Q: The target is a glyoxalase from Flavobacteriaceae: MIENKISIRPNINNIGSLENKKPEEKFQNQTLRPIIKLQHDLLVAHFDYYLAKKKIPFLEFNDSKKNDTITNILKNDILFKTESRSFIIGHFTVDEYQIYLPMYNNINKRIMSMIKEKFLTVKRI

The starting nanobody, numbered sequentially along its chain, is: QVQLVESGGALVQPGGSLRLSCAASGFTVSSYIMRWYRQAPGKEREWVAGMLALSGQTSYEDSVKGRFTISRDDARNTVYLQMNSLKPEDTAVYYCNVYKSDDYWGQGTQVTVSS

Computed backbone of the complex, before any changes:
């Protein structure tokens, strides 16, 4: 039953060797990348809803302003940031959560960076 | 099962207009980003227009801005591309697209702009 959470995750192409990688890098490649890909549709819908709610004309912005807008939202809107991060963390198994906790600050930074990159795909989509 | 069916392609004179339709089934168009692409003979498929699901914001490839309009009818689960001031270089097969865990495409509809 626990392994069903992992079995729904997509394969990630071109993951390099994990030999001699820091634990955070290993966790990013083995756990975060598959979950981020799995949650692509929901993350995009979440950002789109935010744009609608806040009446932000995001697609009218140039690329620099689009990037700054996402950065400022994730910096300043703690509720949205926490919700977005929870879409990823909620897919951890209990064992993965135990691995994550000692690396909490570093992994959270990686999660938010990957989420920001996902939101940037909206700019021409 | 996701399906997209394009229609409305025709032969039209330069300066004319067409409206393309994309009837969707297996998902709700208002919940996903919907896009139009086109492919001219011997060319790669290129993005034309897109529409965000919830905010309804639209974006267009530069050569079609001001001439093409993407819209949708949520009650009919259908996406449209209104094409005005058509030029010979708009001649292509037009495809509807949605990304829902993977990309889905329709079979396309032929638009030909010619005297």
């Amino acid at each position: 039953m626990i392994e069903n959470k992992i079995s729904i995750r997509p394969n990630i192409n071109n993951i390099g060797s994990l030999e001699n990688k820091k634990p955070e890098e290993k966790f990013q490649n083995q756990t975060l990348r598959p979950i981020i890909k799995l949650q692509h549709d929901l993350l995009v819908a979440h950002f789109d809803y935010y744009l609608a709610k806040k009446k932000i004309p995001f697609l009218e912005f140039n690329d620099s302003k689009k990037n700054d807008t996402i950065t400022n939202i994730l910096k300043n809107d703690i509720l949205f940031k926490t919700e977005s991060r929870s879409f990823i963390i909620g897919h951890f198994t209990v064992d993965e959560y135990q691995i994550y906790l000692p690396m909490y600050n570093n992994i959270n930074k990686r999660i938010m960076s990957m989420i920001k990159e996902k939101f940037l795909t909206v700019k021409r989509i | 099962q996701v399906q997209l069916v394009e229609s409305g392609g025709a032969l039209v004179q330069p300066g004319g207009s067409l409206r393309l339709s994309c009837a969707a089934s297996g998902f709700t168009v208002s919940s996903y980003i919907m896009r139009w692409y086109r492919q001219a003979p011997g060319k790669e498929r290129e993005w034309v227009a897109g529409m965000l699901a919830l905010s309804g914001q639209t974006s267009y490839e530069d050569s079609v801005k001001g001439r093409f309009t993407i819209s949708r009818d949520d009650a009919r689960n259908t996406v449209y591309l209104q094409m005005n001031s058509l030029k010979p270089e708009d001649t292509a097969v037009y495809y509807c697209n949605v990304y829902k865990s993977d990309d889905y495409w329709g079979q396309g509809t032929q638009v030909t702009v010619s005297s």

A: Every structure and outcome here comes from prediction, not from measurement.

Q: What do the binder mutations I33W and Q57W do?

A: The variant ranks far lower than the start, and the model cannot place it reliably. Originally, binder Ile33 in CDR1 rests against target Val44 and Ile125, while binder Gln57 in CDR2 hydrogen-bonds to the target backbone at Ile56, Phe58 and Leu59. Tryptophan may crowd either site, and it cannot reproduce glutamine's amide bonding.

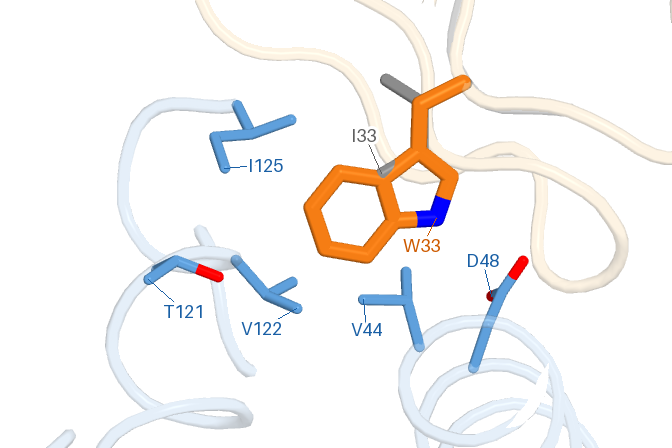
I33W is overlaid on the earlier pose near target Val44 and Ile125, with the old side chain gray, the new one orange and target residues blue. Only one of the repeated predictions is pictured each time, with dashes for its possible hydrogen bonds; only those that persist from model to model count as bonds in the text.

Q: How about Y32K, L52V and L54G?

A: These come out far behind the start, with no dependable pose. Binder Tyr32 only grazes target Asp41, but binder Leu52 lies against target Leu59 and Val122, and binder Leu54 against target Asp48 and Tyr49. Shrinking both leucines probably strips useful packing from CDR2.

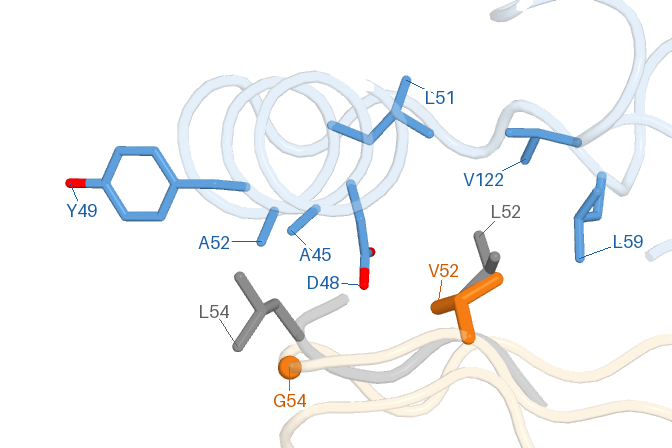
L52V and L54G are overlaid on the earlier pose near target Asp48, Tyr49, Leu59 and Val122.

Q: And G50A, L54N and T58F?

A: By the model, this variant is much less likely to bind than the start, and its placement is uncertain. Binder Gly50 and Thr58 only brush target Ile125 and Leu59, respectively. Polar asparagine may cover target Tyr49 less well than leucine, though added bulk at the other positions could also matter.

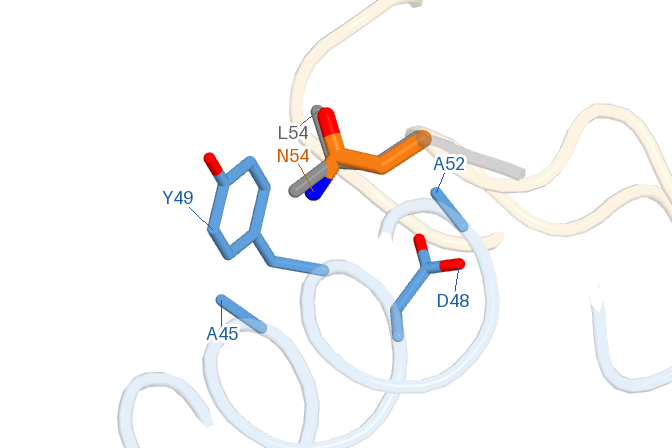
L54N is shown with target Asp48 and Tyr49.

Q: What happens with I33S, S55M and S59T?

A: They are far inferior to the start by the score, and no clear pose emerges. Binder Ser55 hydrogen-bonds to target Asp48 through both backbone and side chain, and methionine lacks the necessary hydroxyl. Serine at binder position 33 also offers target Val44 less nonpolar surface. Binder Ser59 has only a marginal contact to lose, with target Leu59.

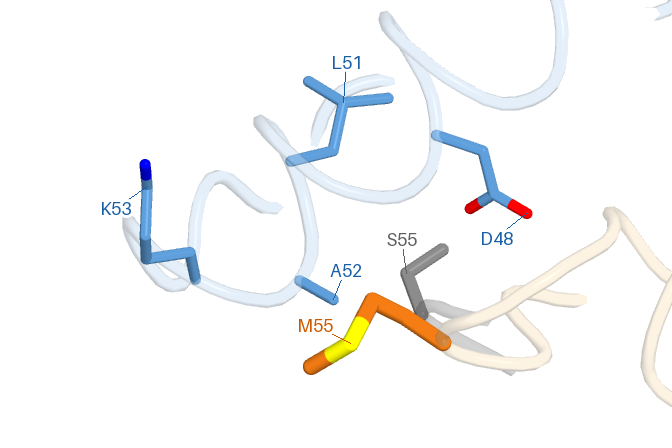
S55M is overlaid on the earlier pose beside target Asp48 and Ala52.

Q: Where do I33V, L52Y and Q57M land?

A: Far below the start, without a trustworthy pose. Methionine is about as long as glutamine but cannot replace its hydrogen bonds to the target loop. Valine trims the side chain facing target Val44, and tyrosine may be too large beside target Leu59 and Val122.

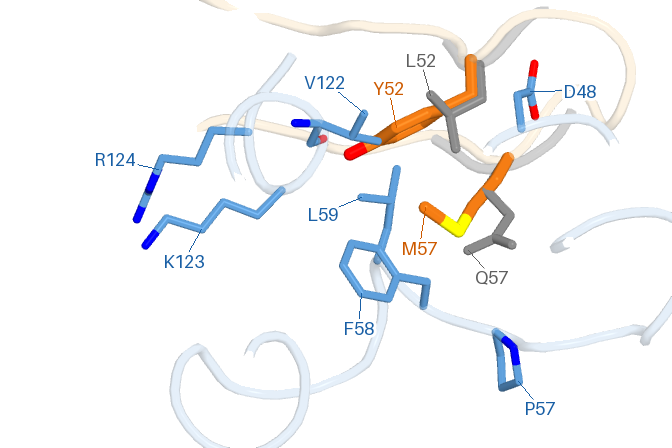
L52Y and Q57M are overlaid on the earlier pose near target Pro57, Phe58, Leu59 and Val122.

Q: What about M34T with L52G?

A: The pair ranks much lower than the start and has no settled placement. Binder Met34 makes no consistent target contact, whereas glycine at 52 deletes the side chain that meets target Leu59 and Val122. Lost packing is a plausible cause, although M34T could disturb the nanobody's own core.

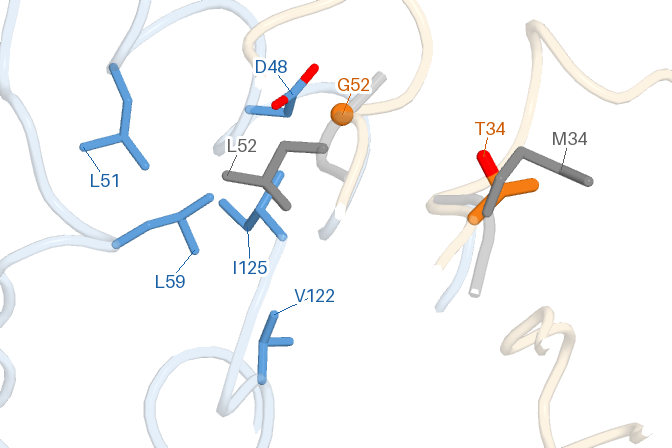
L52G and M34T are shown with target Leu59 and Val122.

Q: How do L52F, A53F and Q57V fare?

A: They fall far behind the start in the prediction, which leaves the pose unresolved. Binder Ala53 reaches target Asp48 through a backbone hydrogen bond, and two adjacent aromatic rings might distort that part of CDR2. Valine also removes the amide that bonds to the target loop.

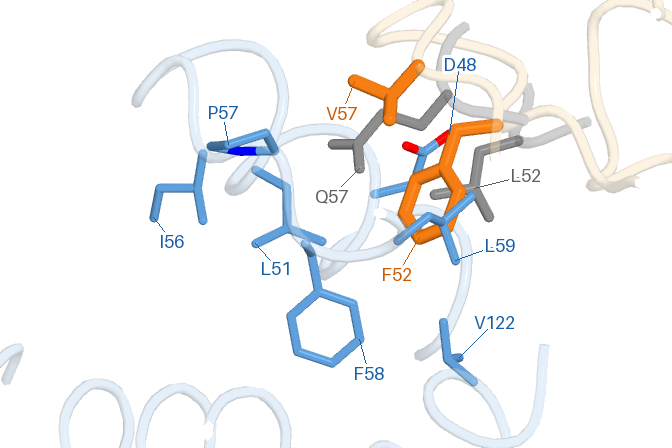
L52F and Q57V are shown with target Ile56, Phe58, Leu59 and Val122.

Q: What comes of G50A, L52P and S55G?

A: A variant much less likely to bind than the start, by the model, with no reliable pose. Proline restricts the backbone where leucine supplied packing, glycine drops the hydroxyl bonded to target Asp48, and alanine adds a methyl near target Ile125. Together they may reshape CDR2.

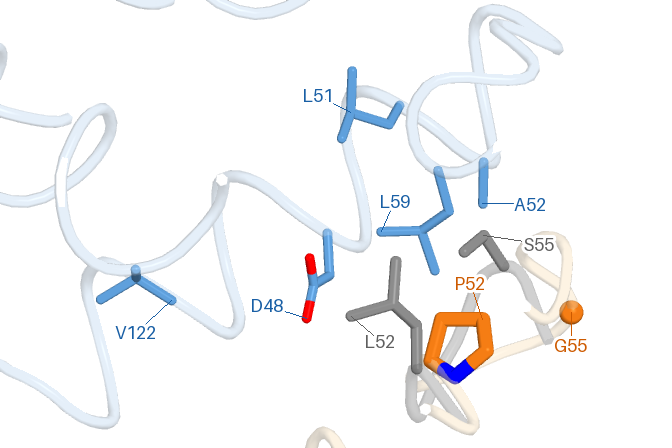
L52P and S55G are shown with target Asp48, Ala52, Leu59 and Val122.

Q: How about I33P and Y99K?

A: This variant ranks higher than the start and becomes the current lead. Binder Pro33 keeps the contact with target Ile125 but loses Val44, and binder Lys99 in CDR3 keeps target His40 but loses Asp41. Meanwhile, binder Leu52 gains packing against target Asp48. Proline might steady CDR1, but the contacts do not clearly explain the gain, and neither mutation can be credited alone.

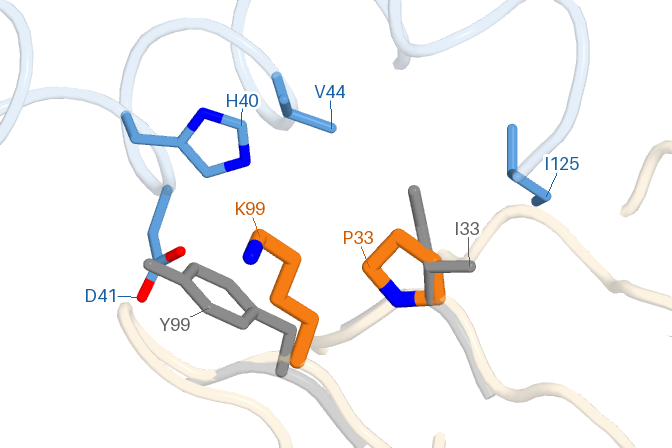
I33P and Y99K are shown with target His40, Asp41, Val44 and Ile125.

Q: What do G50A and S55G do on that background?

A: They come out far behind the current lead, and the model finds no convincing pose even with binder Leu52 intact. Losing the serine's side-chain bond to target Asp48 and its packing against target Ala52 may be responsible. So may the extra methyl at binder position 50.

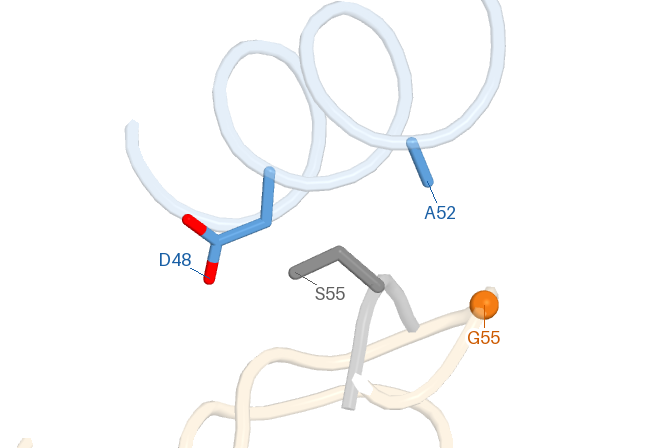
S55G is shown with target Asp48 and Ala52.

Q: And K99D, K100M and S101A?

A: The result is superior by the score, so these join I33P in the current lead. Binder Asp99 still lies against target His40, now hydrogen-bonds to it, and also touches target Ile125. Binder Met100 packs against target Asp41, which lysine only skimmed. Binder Ala101 keeps the backbone bond to target Asp41 and adds contact with target Lys37.

In the binder's framework, Trp47 gains a hydrogen bond to the backbone of target Ile125. A short carboxylate is a good partner for histidine, and the less polar neighbours may help CDR3 settle against the helix, but their contributions cannot be separated.

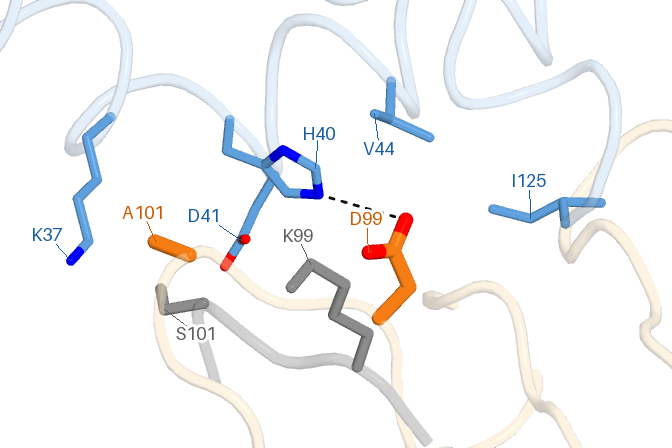
K99D and S101A are shown with target Lys37, His40, Asp41 and Ile125.

Q: What happens with Q57S, D99A and M100I?

A: They rank far below the current lead, with no secure placement. Serine is probably too short to span glutamine's bonds to the target loop, and alanine's side chain cannot hydrogen-bond to target His40. Branched isoleucine may also fit against target Asp41 less easily than flexible methionine.

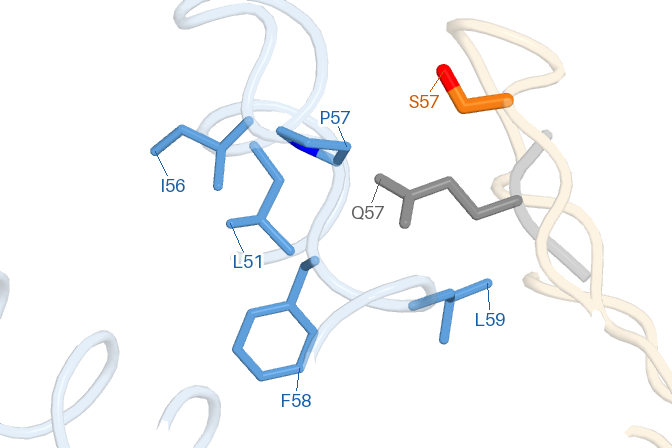
Q57S is shown with target Ile56, Pro57, Phe58 and Leu59.

Q: How do A53I, S55D and D99E compare?

A: The model makes this variant much less likely to bind than the current lead and leaves its pose in doubt. Aspartate at binder position 55 would put a negative charge beside target Asp48, probably repelling it. Isoleucine adds bulk to the same turn, and glutamate may overreach target His40.

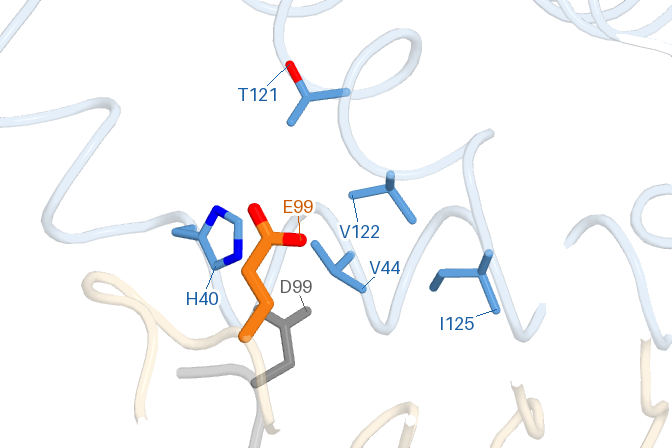
D99E is shown with target His40, Val122 and Ile125.

Q: What about G50L and L52V?

A: By the score they are far inferior, and the complex is poorly defined. In the current lead, binder Leu52 nestles among target Asp48, Leu59, Val122 and Ile125. Valine may not reach across that patch, while leucine at binder position 50 could crowd target Ile125.

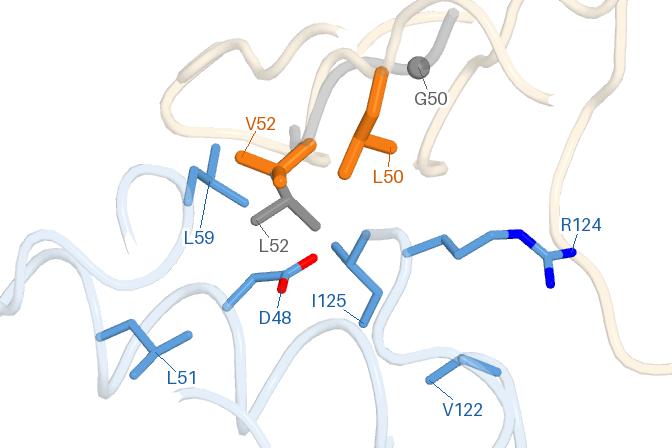
L52V and G50L are shown with target Leu59, Val122 and Ile125.

Q: Where do S55T, Q57M and D99E land?

A: Far behind the current lead, in a shifted pose. Binder Thr55 touches target Tyr49 and Ala52 but loses the bonds to Asp48. Binder Met57 meets target Ala52 instead of bonding to the loop, and binder Glu99 leaves target His40 for Val122.

Binder Pro33 and Arg35 come off target Ile125, with Arg35 now bonding to the backbone of target Val122. Binder Trp47 moves from target Arg124 to Leu59, and binder Ala53 leans on target Asp48. These new contacts apparently cannot make up for the lost hydrogen bonds.

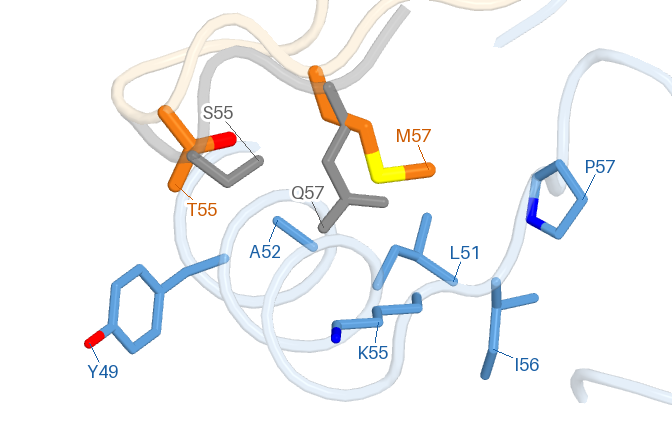
Q57M and S55T are shown near target Tyr49, Ala52 and Ile56, with the old binder overlaid on the new pose.

Q: What do L52E and S55R do?

A: They rank much lower than the current lead and yield no dependable pose. Glutamate brings a charge to a mostly nonpolar patch, close to the like charge of target Asp48. Arginine could in principle pair with that aspartate, but is probably too long for serine's place.

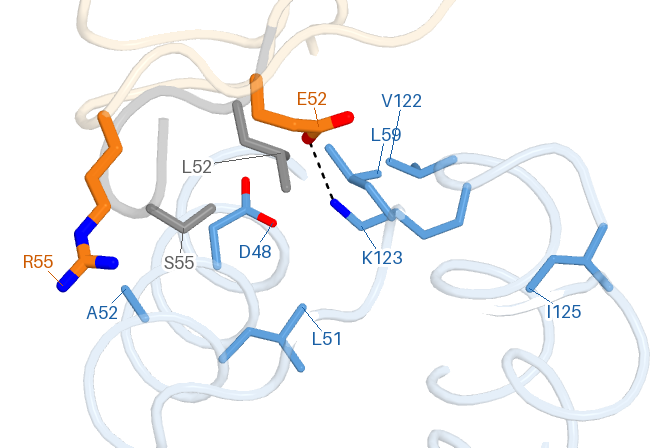
L52E and S55R are shown with target Asp48, Ala52, Leu59 and Val122.

Q: And P33A, L52T and S59N?

A: The prediction puts them far behind, with the placement uncertain. In the current lead, binder Pro33 contacts both Val44 and Ile125 of the target, and binder Ser59 rests on target Leu59. Alanine gives up the ring, threonine is shorter and more polar than leucine, and asparagine adds polar bulk, so hydrophobic packing probably suffers.

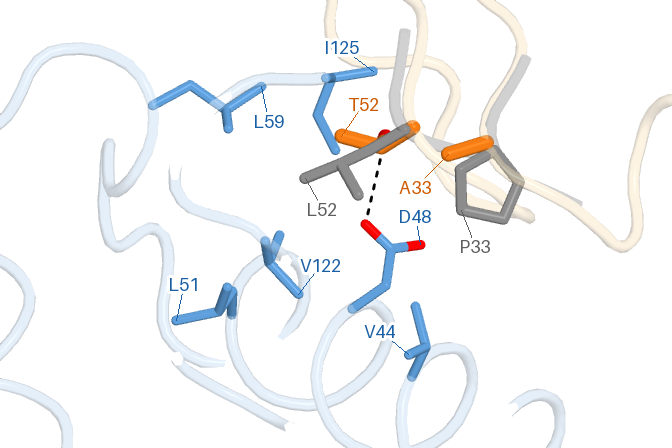
L52T and P33A are shown with target Val44, Leu59, Val122 and Ile125.

Q: How about L52Y with D99A?

A: This pair is far inferior to the current lead by the score. Binder Tyr52 keeps target Asp48, Leu59 and Ile125, adds Leu51, and trades packing on Val122 for a bond to its backbone. Binder Ala99 loses the hydrogen bond to target His40 and only grazes it and Asp41, although binder Met100 gains a backbone bond to that histidine and Ala101 packs against it. Losing the aspartate may outweigh these gains, or tyrosine may fit with strain; the contacts do not settle which.

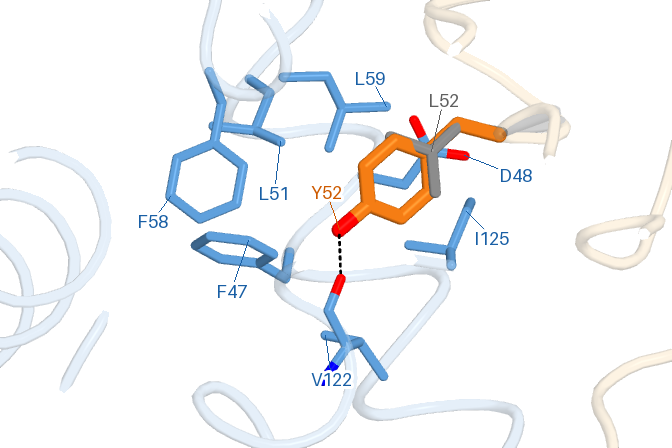
L52Y is shown with target Asp48, Leu51, Leu59, Val122 and Ile125.

Q: Which design is best overall?

A: The one carrying I33P, Y99D, K100M and S101A relative to the start. It ranks far higher than the start and has a confidently predicted interface: QVQLVESGGALVQPGGSLRLSCAASGFTVSSYPMRWYRQAPGKEREWVAGMLALSGQTSYEDSVKGRFTISRDDARNTVYLQMNSLKPEDTAVYYCNVDMADDYWGQGTQVTVSS

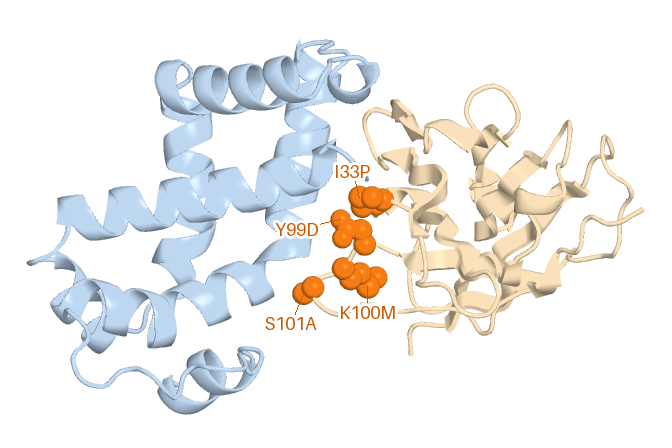
The final complex is shown with the target pale blue, the binder pale orange and side chains that differ from the start as orange spheres.

Q: What does this target want from a binder?

A: The predictions favor keeping the binder's CDR2 intact. That means a medium-sized hydrophobic Leu52 against target Leu59, Val122 and Ile125, and Leu54 against target Tyr49. The backbone of binder residues 53 to 55 and the small Ser55 hydroxyl hold target Asp48, while the Gln57 amide bonds to the backbone of target Ile56, Phe58 and Leu59.

Around target Ile125, they favor a compact binder Pro33, supported by Arg35 and Trp47. In CDR3, they favor a short acidic Asp99 for target His40, nonpolar Met100 and Ala101 along target Asp41 and Lys37, and Asp102 in a salt bridge with that lysine.

They disfavor variants that enlarge binder Gly50 or Ala53, resize or charge Leu52 or Ser55, remove the Gln57 amide, or swap Asp99 for alanine or glutamate. Since every variant combines mutations, each of these single-position preferences remains an inference.